Student: The target is large ribosomal subunit protein uL29 from a Deltaproteobacteria bacterium: MKAREFRNMDPEQIKNEIRNLKESLFKLRFQHFTGQLDNPMKLRNTRRDLARAYTVLREKLGQKDISNKKSK

The starting antibody Fv is: VH: QVQLVETGGGLVQPGGSLRLSCEASEITSSINLLTWVRQAPGKGLEWVSLISAQGNTALSDSLKGRFTVSRDNSKNTMNLEMNSLRAGDTAVYYCARLELKNGAEILVWGQGTTVTVSS VL: AIQLTQSPSSLSASVGDRVTITCQATHDESAPLNWYQQKPGKAPKLLIYDIYDLETGVPSRFSGSGFGTTFTFTISSLQPEDIATYFCHQSLLTESIFGPGTKVEIK

Predicted structure:
């Protein structure tokens, strides 16, 4: 998924995609560990999609200073 | 409620062997992965091994050939066989369960068992 | 392979002070970064998972942030019971990597 596709989402949608990508990444790592992963590029592509999603989420929340997320 | 209990620690001479056991009560997690992590006195945490419910294993490269991890699912136990022990193996050995919390891989820790390798 | 570093290695602060610890990864695996507290003679305890999320029962004075390869852990108002060593952690299933730890003491 390209960065532009994440940029069309609101922050909550991106957070949901991040959760889904993390679960997929775990399943792929487990398949790799057990010798059941038939396409290693799935692992790499999922990791890259996750990095893109985090980047876009930071950009959307960076106008509000994402590093300072503490509740008031 | 969740209890990981390590046993088998003690004092052993260099070149000796020791078997650690971890009893993992109430394993209700869907991923059912167990690990050993050790901590030398005054030092940081060092991953040792991982074993799945199916018996797939991974060990730290530096420990291959000396350590073996195994699992008995009927008793909910994981074992660490340690051979050719050296002073550098002196540490607290923790059993930990790898869990998935909202997509993040985290460790839930036992209380540890101490291994001392000394002449 | 990923390595994690932490700074500072130790610090001493007064009750009520803001404390910040930095964890740095050698490259970006986009893996969740977790923070553990370890008190003397005790096993590590999870405080923060996936960079920002507080574990159940953890006081709100603890927080995390970060992006890419640089992550921070903050205690907004240090309490006496916060004397401990704090570790960052990333897991890639068969690669469980820990930072070297930061020892926090009260002046």
């Amino acid at each position: 998924m390209k960065a532009r596709e994440f940029r069309n989402m609101d922050p909550e949608q991106i957070k949901n995609e991040i959760r889904n990508l993390k679960e997929s990444l775990f399943k792929l790592r487990f398949q790799h560990f057990t010798g059941q992963l038939d396409n290693p590029m799935k692992l790499r592509n999922t990791r890259r999609d996750l990095a893109r999603a985090y980047t876009v989420l930071r950009e959307k929340l960076g106008q509000k200073d994402i590093s300072n997320k503490k509740s008031k | 409620q969740v209890q990981l209990v390590e046993t088998g620690g003690g004092l052993v001479q260099p070149g000796g062997s020791l078997r650690l056991s971890c009893e993992a009560s109430e394993i209700t997690s869907s991923i059912n992965l167990l690990t050993w992590v050790r901590q030398a006195p005054g030092k940081g945490l060092e991953w040792v091994s991982l074993i799945s419910a199916q018996g797939n294993t991974a060990l730290s490269d530096s420990l291959k050939g000396r350590f073996t991890v195994s699992r008995d699912n009927s008793k909910n136990t994981m074992n660490l066989e340690m051979n050719s022990l050296r002073a550098g193996d002196t540490a607290v050995y923790y059993c930990a369960r790898l869990e998935l919390k909202n997509g993040a891989e985290i460790l839930v820790w036992g209380q540890g068992t101490t291994v001392t390798v000394s002449s | 392979a990923i390595q994690l570093t932490q700074s500072p290695s130790s610090l001493s602060a007064s009750v009520g002070d803001r404390v910040t610890i930095t964890c740095q990864a050698t490259h970006d695996e986009s893996a969740p970064l977790n923070w553990y507290q370890q008190k003397p003679g005790k096993a590590p305890k999870l405080l923060i998972y996936d960079i920002y999320d507080l574990e159940t029962g953890v006081p709100s004075r603890f927080s995390g942030s970060g992006f890419g390869t640089t992550f921070t852990f903050t205690i907004s108002s240090l309490q006496p019971e916060d004397i401990a060593t704090y570790f960052c952690h990333q897991s890639l299933l068969t690669e469980s990597i820990f930072g070297p730890g930061t020892k926090v003491e009260i002046k």

Tutor: Every structure and binding outcome here comes from computation, with nothing measured.

Student: Numbering sequentially along each chain, with H: for heavy, L: for light and no prefix for the target, would L:serine 91 to leucine bind more weakly than the start, or more strongly?

Tutor: Far more weakly, by prediction, so serine stays. In CDR-L3, L:Ser91 only grazes Arg29. Leucine may be too bulky here, but the variant has no reliably modelled complex to confirm that.

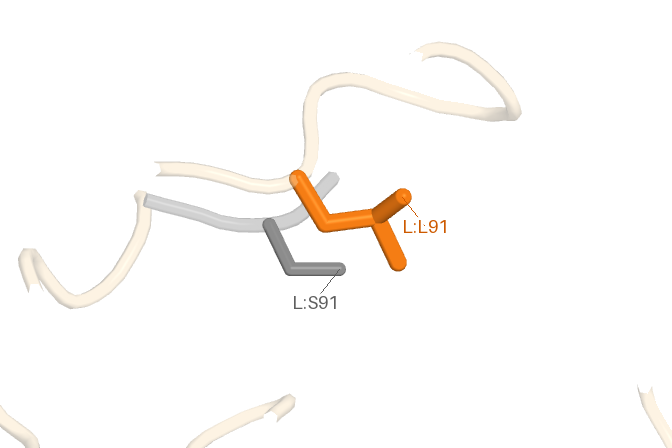
L:serine 91 to leucine, old side chain gray and new orange, with target residues, blue in other close-ups, too distant to draw. Here and below, any dashes link polar atoms that lie close in one sampled model; the text follows the consensus of the predictions, so the two can differ.

Student: If we swap H:isoleucine 31 to tyrosine, do we lose affinity?

Tutor: No, we are predicted to gain it. In CDR-H1, isoleucine rests against Phe26, whereas tyrosine reaches both Phe26 and Phe30, and L:Ser30 also picks up Tyr54. The larger aromatic side chain plausibly bridges phenylalanines one helical turn apart. This becomes the best design so far.

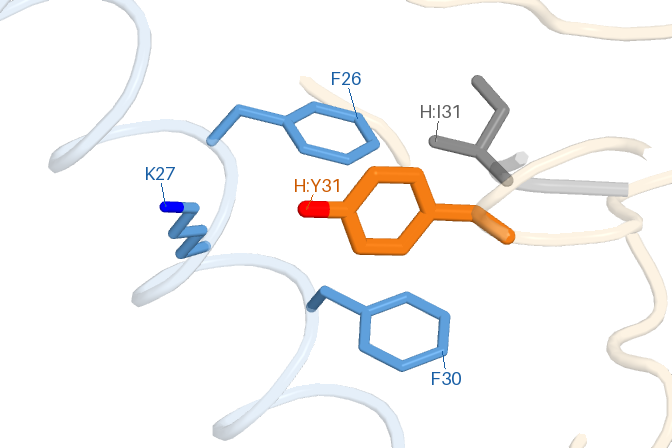
H:isoleucine 31 to tyrosine, with target Phe26, Lys27 and Phe30.

Student: Does H:tyrosine 31 to valine cost us any binding?

Tutor: Yes, predicted binding drops. Valine keeps Phe26 but loses Phe30, supporting the idea that this position needs reach. Tyrosine stays.

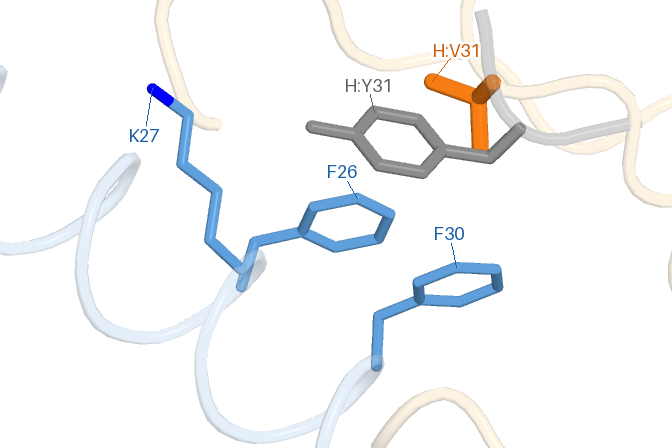
H:tyrosine 31 to valine, with target Phe26, Lys27 and Phe30.

Student: Would L:aspartate 50 to asparagine be weaker or stronger than the best design so far?

Tutor: Probably neither; they are predicted roughly equal. This CDR-L2 residue trades its salt bridge to Lys22 for a hydrogen bond. Meanwhile H:Leu100 meets Glu23, and L:Glu29 adds backbone hydrogen bonds with Lys22 and Tyr54, perhaps offsetting the lost charge. We keep aspartate.

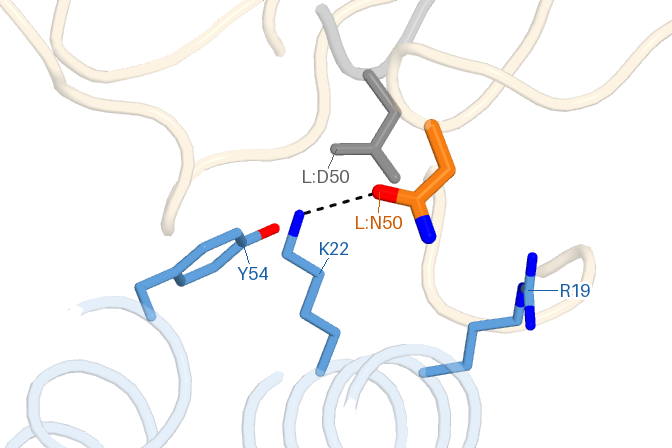
L:aspartate 50 to asparagine, with target Arg19, Lys22 and Tyr54.

Student: If we change L:serine 30 to isoleucine, does affinity fall?

Tutor: Yes, computed affinity falls, so serine remains. In CDR-L1, serine lies against Leu50 and Tyr54. Isoleucine keeps both, adding Ala51 and a backbone hydrogen bond with Arg29, so the contacts don't explain the loss.

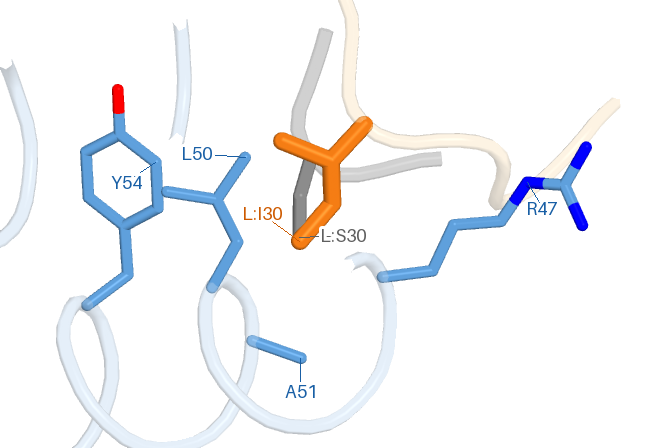
L:serine 30 to isoleucine, with target Arg47, Leu50, Ala51 and Tyr54.

Student: Does L:leucine 93 to isoleucine cost anything?

Tutor: Yes, modelled binding weakens. Either side chain in this CDR-L3 position touches Phe26, Arg29, Phe30 and Phe33. However, H:Leu98 loses Phe26, even as H:Tyr31 gains Lys27 and H:Leu100 gains Glu23. Branching nearer the backbone may disturb the surrounding fit. Leucine stays.

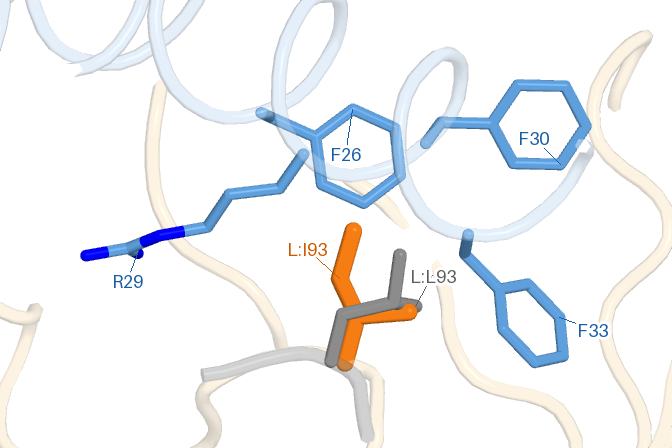
L:leucine 93 to isoleucine, with target Phe26, Arg29, Phe30 and Phe33.

Student: Would L:serine 30 to leucine weaken binding or strengthen it?

Tutor: Strengthen it, the prediction says. Leucine adds Ala51 to serine's contacts with Leu50 and Tyr54, covering a hydrophobic patch. Isoleucine reaches the same residues yet fares worse, so shape probably matters alongside greasiness. L:Leu30 joins H:Tyr31 in the best design so far.

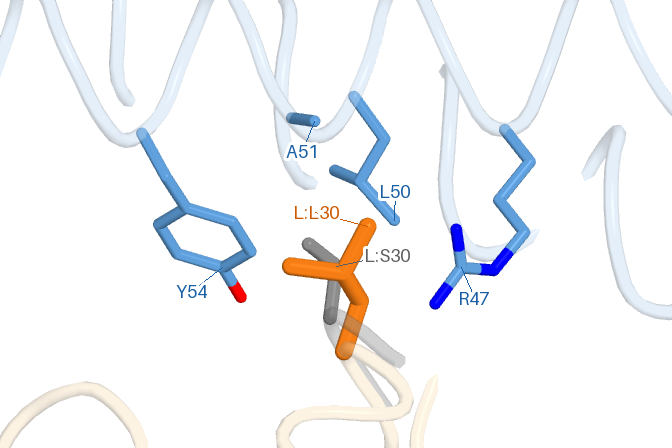
L:serine 30 to leucine, with target Arg47, Leu50, Ala51 and Tyr54.

Student: If this step takes L:leucine 93 to histidine, do we lose affinity?

Tutor: Yes, it is expected to fall. Histidine gives up Phe26, Phe30 and Phe33 and merely brushes Arg29, while H:Leu98 loses Phe26. A polar ring seems ill suited to this oily surface, so we retain leucine.

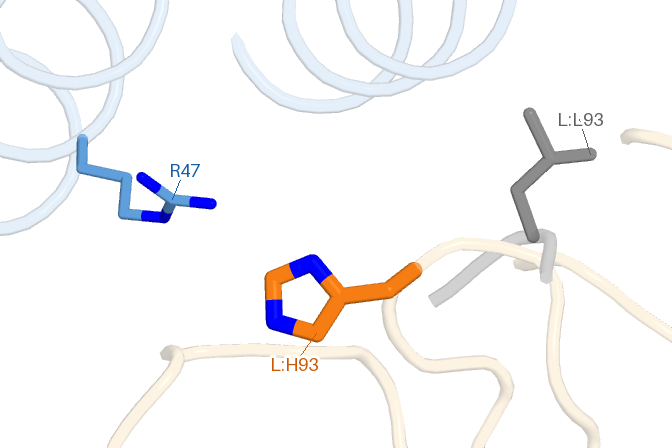
L:leucine 93 to histidine, with the old binder laid onto the new pose and target Arg47 drawn.

Student: Is there a cost to swapping H:glutamine 54 to arginine?

Tutor: No, predicted binding holds about level. In CDR-H2, glutamine skims Phe30 and Thr34, while arginine skims Gln36. Neither engages much, which suggests a peripheral position. Glutamine remains.

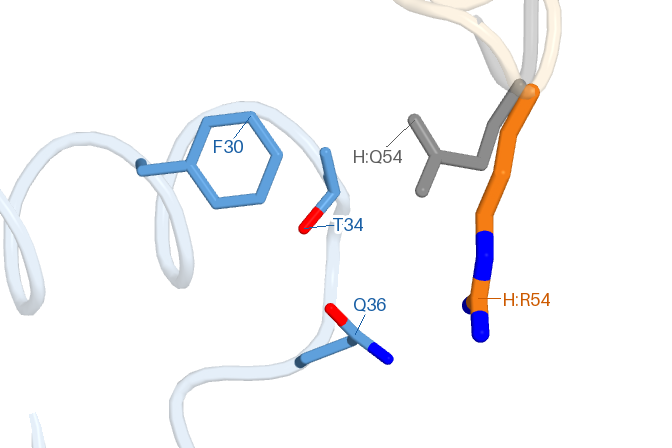
H:glutamine 54 to arginine, with target Phe30, Thr34 and Gln36.

Student: Would L:leucine 93 to tyrosine give a weaker binder or a stronger one?

Tutor: Weaker, as modelled. Tyrosine still leans on Arg29 but loses all three phenylalanines. Its ring may be too large for the space leucine fills, so leucine stays.

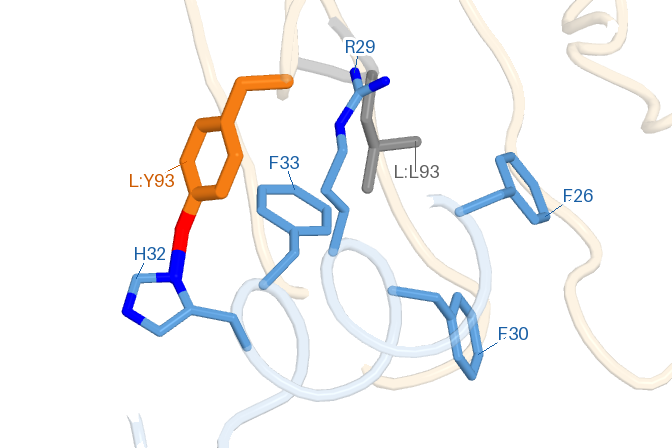
L:leucine 93 to tyrosine, with target Phe26, Arg29, Phe30, His32 and Phe33.

Student: Do we lose affinity with L:serine 96 to isoleucine?

Tutor: No, computed affinity is about the same. Neither residue makes lasting target contact from this CDR-L3 position, although H:Ser52 now settles against Phe33. The swap isn't carried forward.

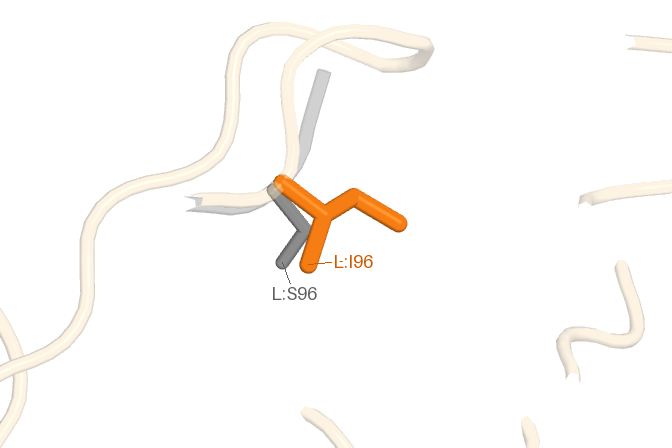
L:serine 96 to isoleucine, with no target residue near enough to draw.

Student: Does H:serine 30 to glycine cost us binding?

Tutor: No, binding is expected to hold. Although it neighbors H:Tyr31 in CDR-H1, this position has no consistent target contact with either residue. We keep serine.

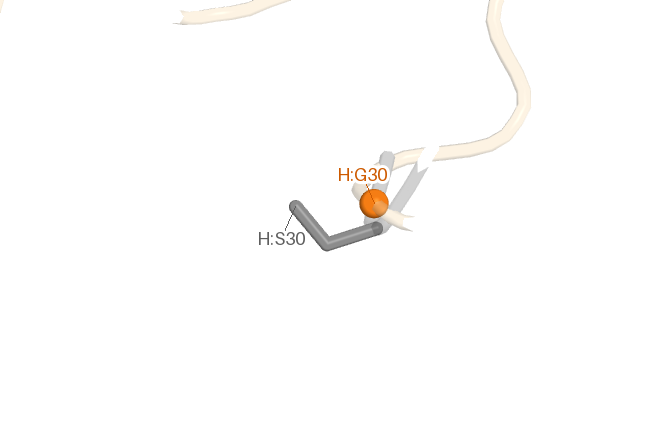
H:serine 30 to glycine, with no target residue near enough to draw.

Student: Would L:tyrosine 52 to phenylalanine bind less tightly, or more?

Tutor: Probably neither; the predictions are similar. Neither ring steadily engages the target from this CDR-L2 site, so the hydroxyl appears dispensable. Tyrosine remains.

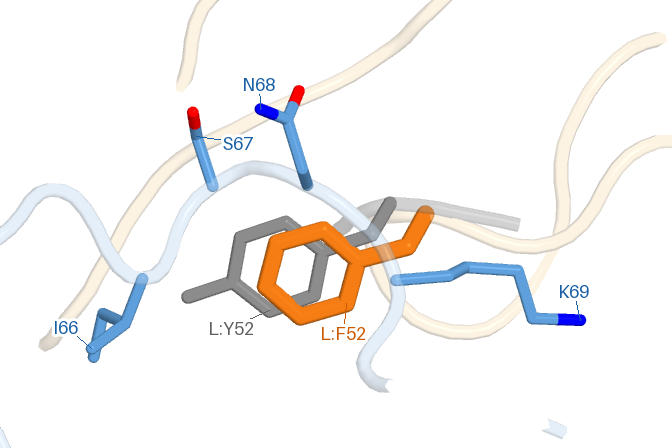
L:tyrosine 52 to phenylalanine, with target Ile66, Ser67, Asn68 and Lys69.

Student: If we swap H:asparagine 56 to serine, does affinity suffer?

Tutor: No, modelled affinity is kept. Serine preserves this CDR-H2 position's contacts with Phe33 and Thr34 and adds a hydrogen bond to the Phe33 backbone. H:Leu33 and H:Ser52 also meet Phe33, but these additions bring no clear benefit, and asparagine stays.

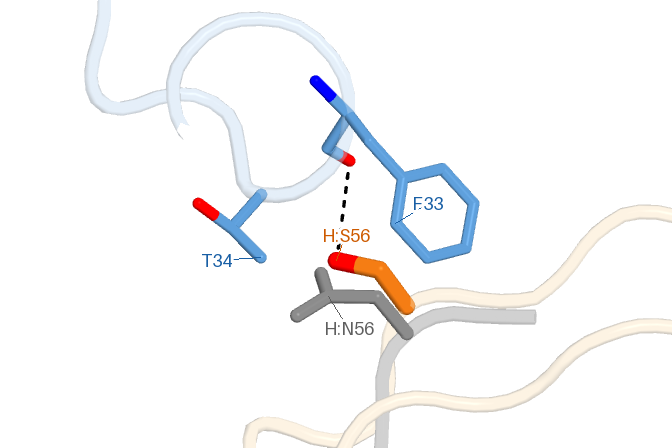
H:asparagine 56 to serine, with target Phe33 and Thr34.

Student: Does H:serine 52 to leucine carry a cost?

Tutor: Yes, predicted binding declines. Serine, in CDR-H2, hardly reaches Phe33 and Thr34, whereas leucine presses against Phe30 and Phe33. H:Ala58 gains Phe33 too, but H:Leu50 and L:Leu93 lose it, and H:Leu98 loses Phe26. The added bulk seems to displace useful neighbors, so we keep serine.

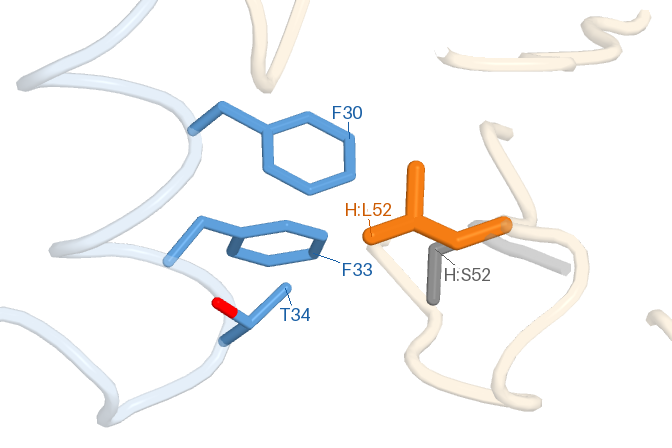
H:serine 52 to leucine, with target Phe30, Phe33 and Thr34.

Student: Would H:leucine 100 to tyrosine be weaker or stronger?

Tutor: Roughly equal, by prediction. Both lie against Glu23 and Phe26 from CDR-H3. Tyrosine adds a hydrogen bond to the Glu23 backbone, and H:Leu33 and H:Ser52 gain Phe33, without evident advantage. Leucine stays.

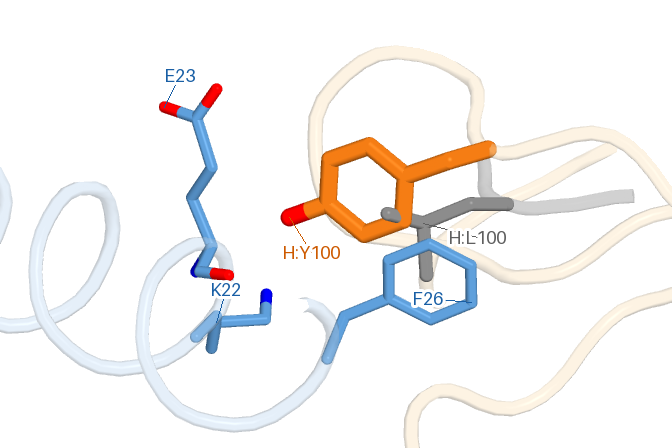
H:leucine 100 to tyrosine, with target Lys22, Glu23 and Phe26.

Student: If the step is H:leucine 100 to glycine, do we lose affinity?

Tutor: Yes, computed affinity falls. Glycine loses Glu23 and scarcely reaches Phe26. H:Leu98 and H:Glu105 also leave Phe26, and the salt bridge from H:Glu105 to Arg29 breaks, though L:Asp53 forms one with Arg19. A sizeable side chain probably braces this loop against the target, so leucine is retained.

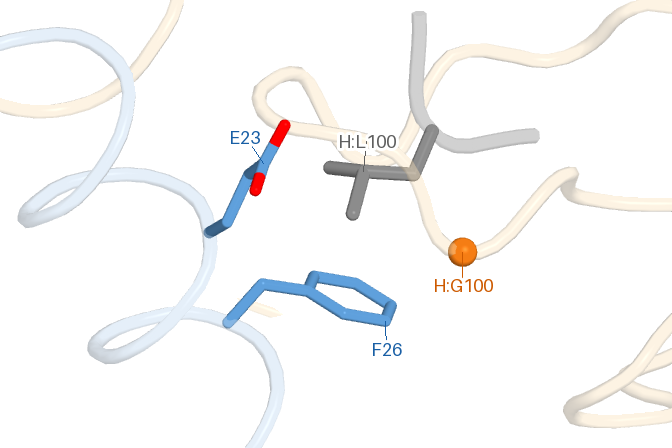
H:leucine 100 to glycine, with target Glu23 and Phe26.

Student: Which design is best overall?

Tutor: The one combining H:isoleucine 31 to tyrosine with L:serine 30 to leucine. It is predicted to bind far better than the start, with moderate confidence in the modelled interface.

Its sequence is: VH: QVQLVETGGGLVQPGGSLRLSCEASEITSSYNLLTWVRQAPGKGLEWVSLISAQGNTALSDSLKGRFTVSRDNSKNTMNLEMNSLRAGDTAVYYCARLELKNGAEILVWGQGTTVTVSS VL: AIQLTQSPSSLSASVGDRVTITCQATHDELAPLNWYQQKPGKAPKLLIYDIYDLETGVPSRFSGSGFGTTFTFTISSLQPEDIATYFCHQSLLTESIFGPGTKVEIK

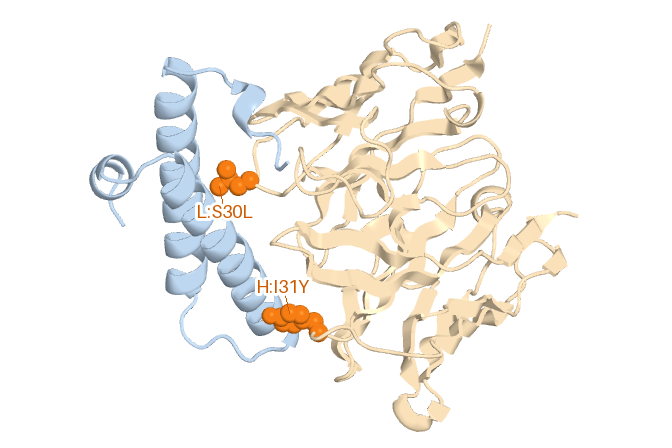
The final complex, target pale blue and binder pale orange, with side chains that differ from the start as orange spheres.

Student: So what does this target want from a binder?

Tutor: The predictions favor well-fitted cover for two hydrophobic helical patches. Around Phe26, Phe30 and Phe33, that means tyrosine's reach at H:31, leucine at L:93 and a substantial side chain, leucine or tyrosine, at H:100, supported by H:Leu33, H:Leu50 and H:Leu98. On Leu50, Ala51 and Tyr54, it means leucine at L:30. Nearby, H:Glu105, L:Glu29 and L:Asp50 pair with Arg29, Arg47 and Lys22 respectively, though neutral asparagine does about as well at L:50.

They disfavor enlarging L:Ser91 or H:Ser52 to leucine, shrinking H:Tyr31 or H:Leu100, putting histidine or tyrosine at L:93, and treating isoleucine as a stand-in for leucine at L:30 or L:93.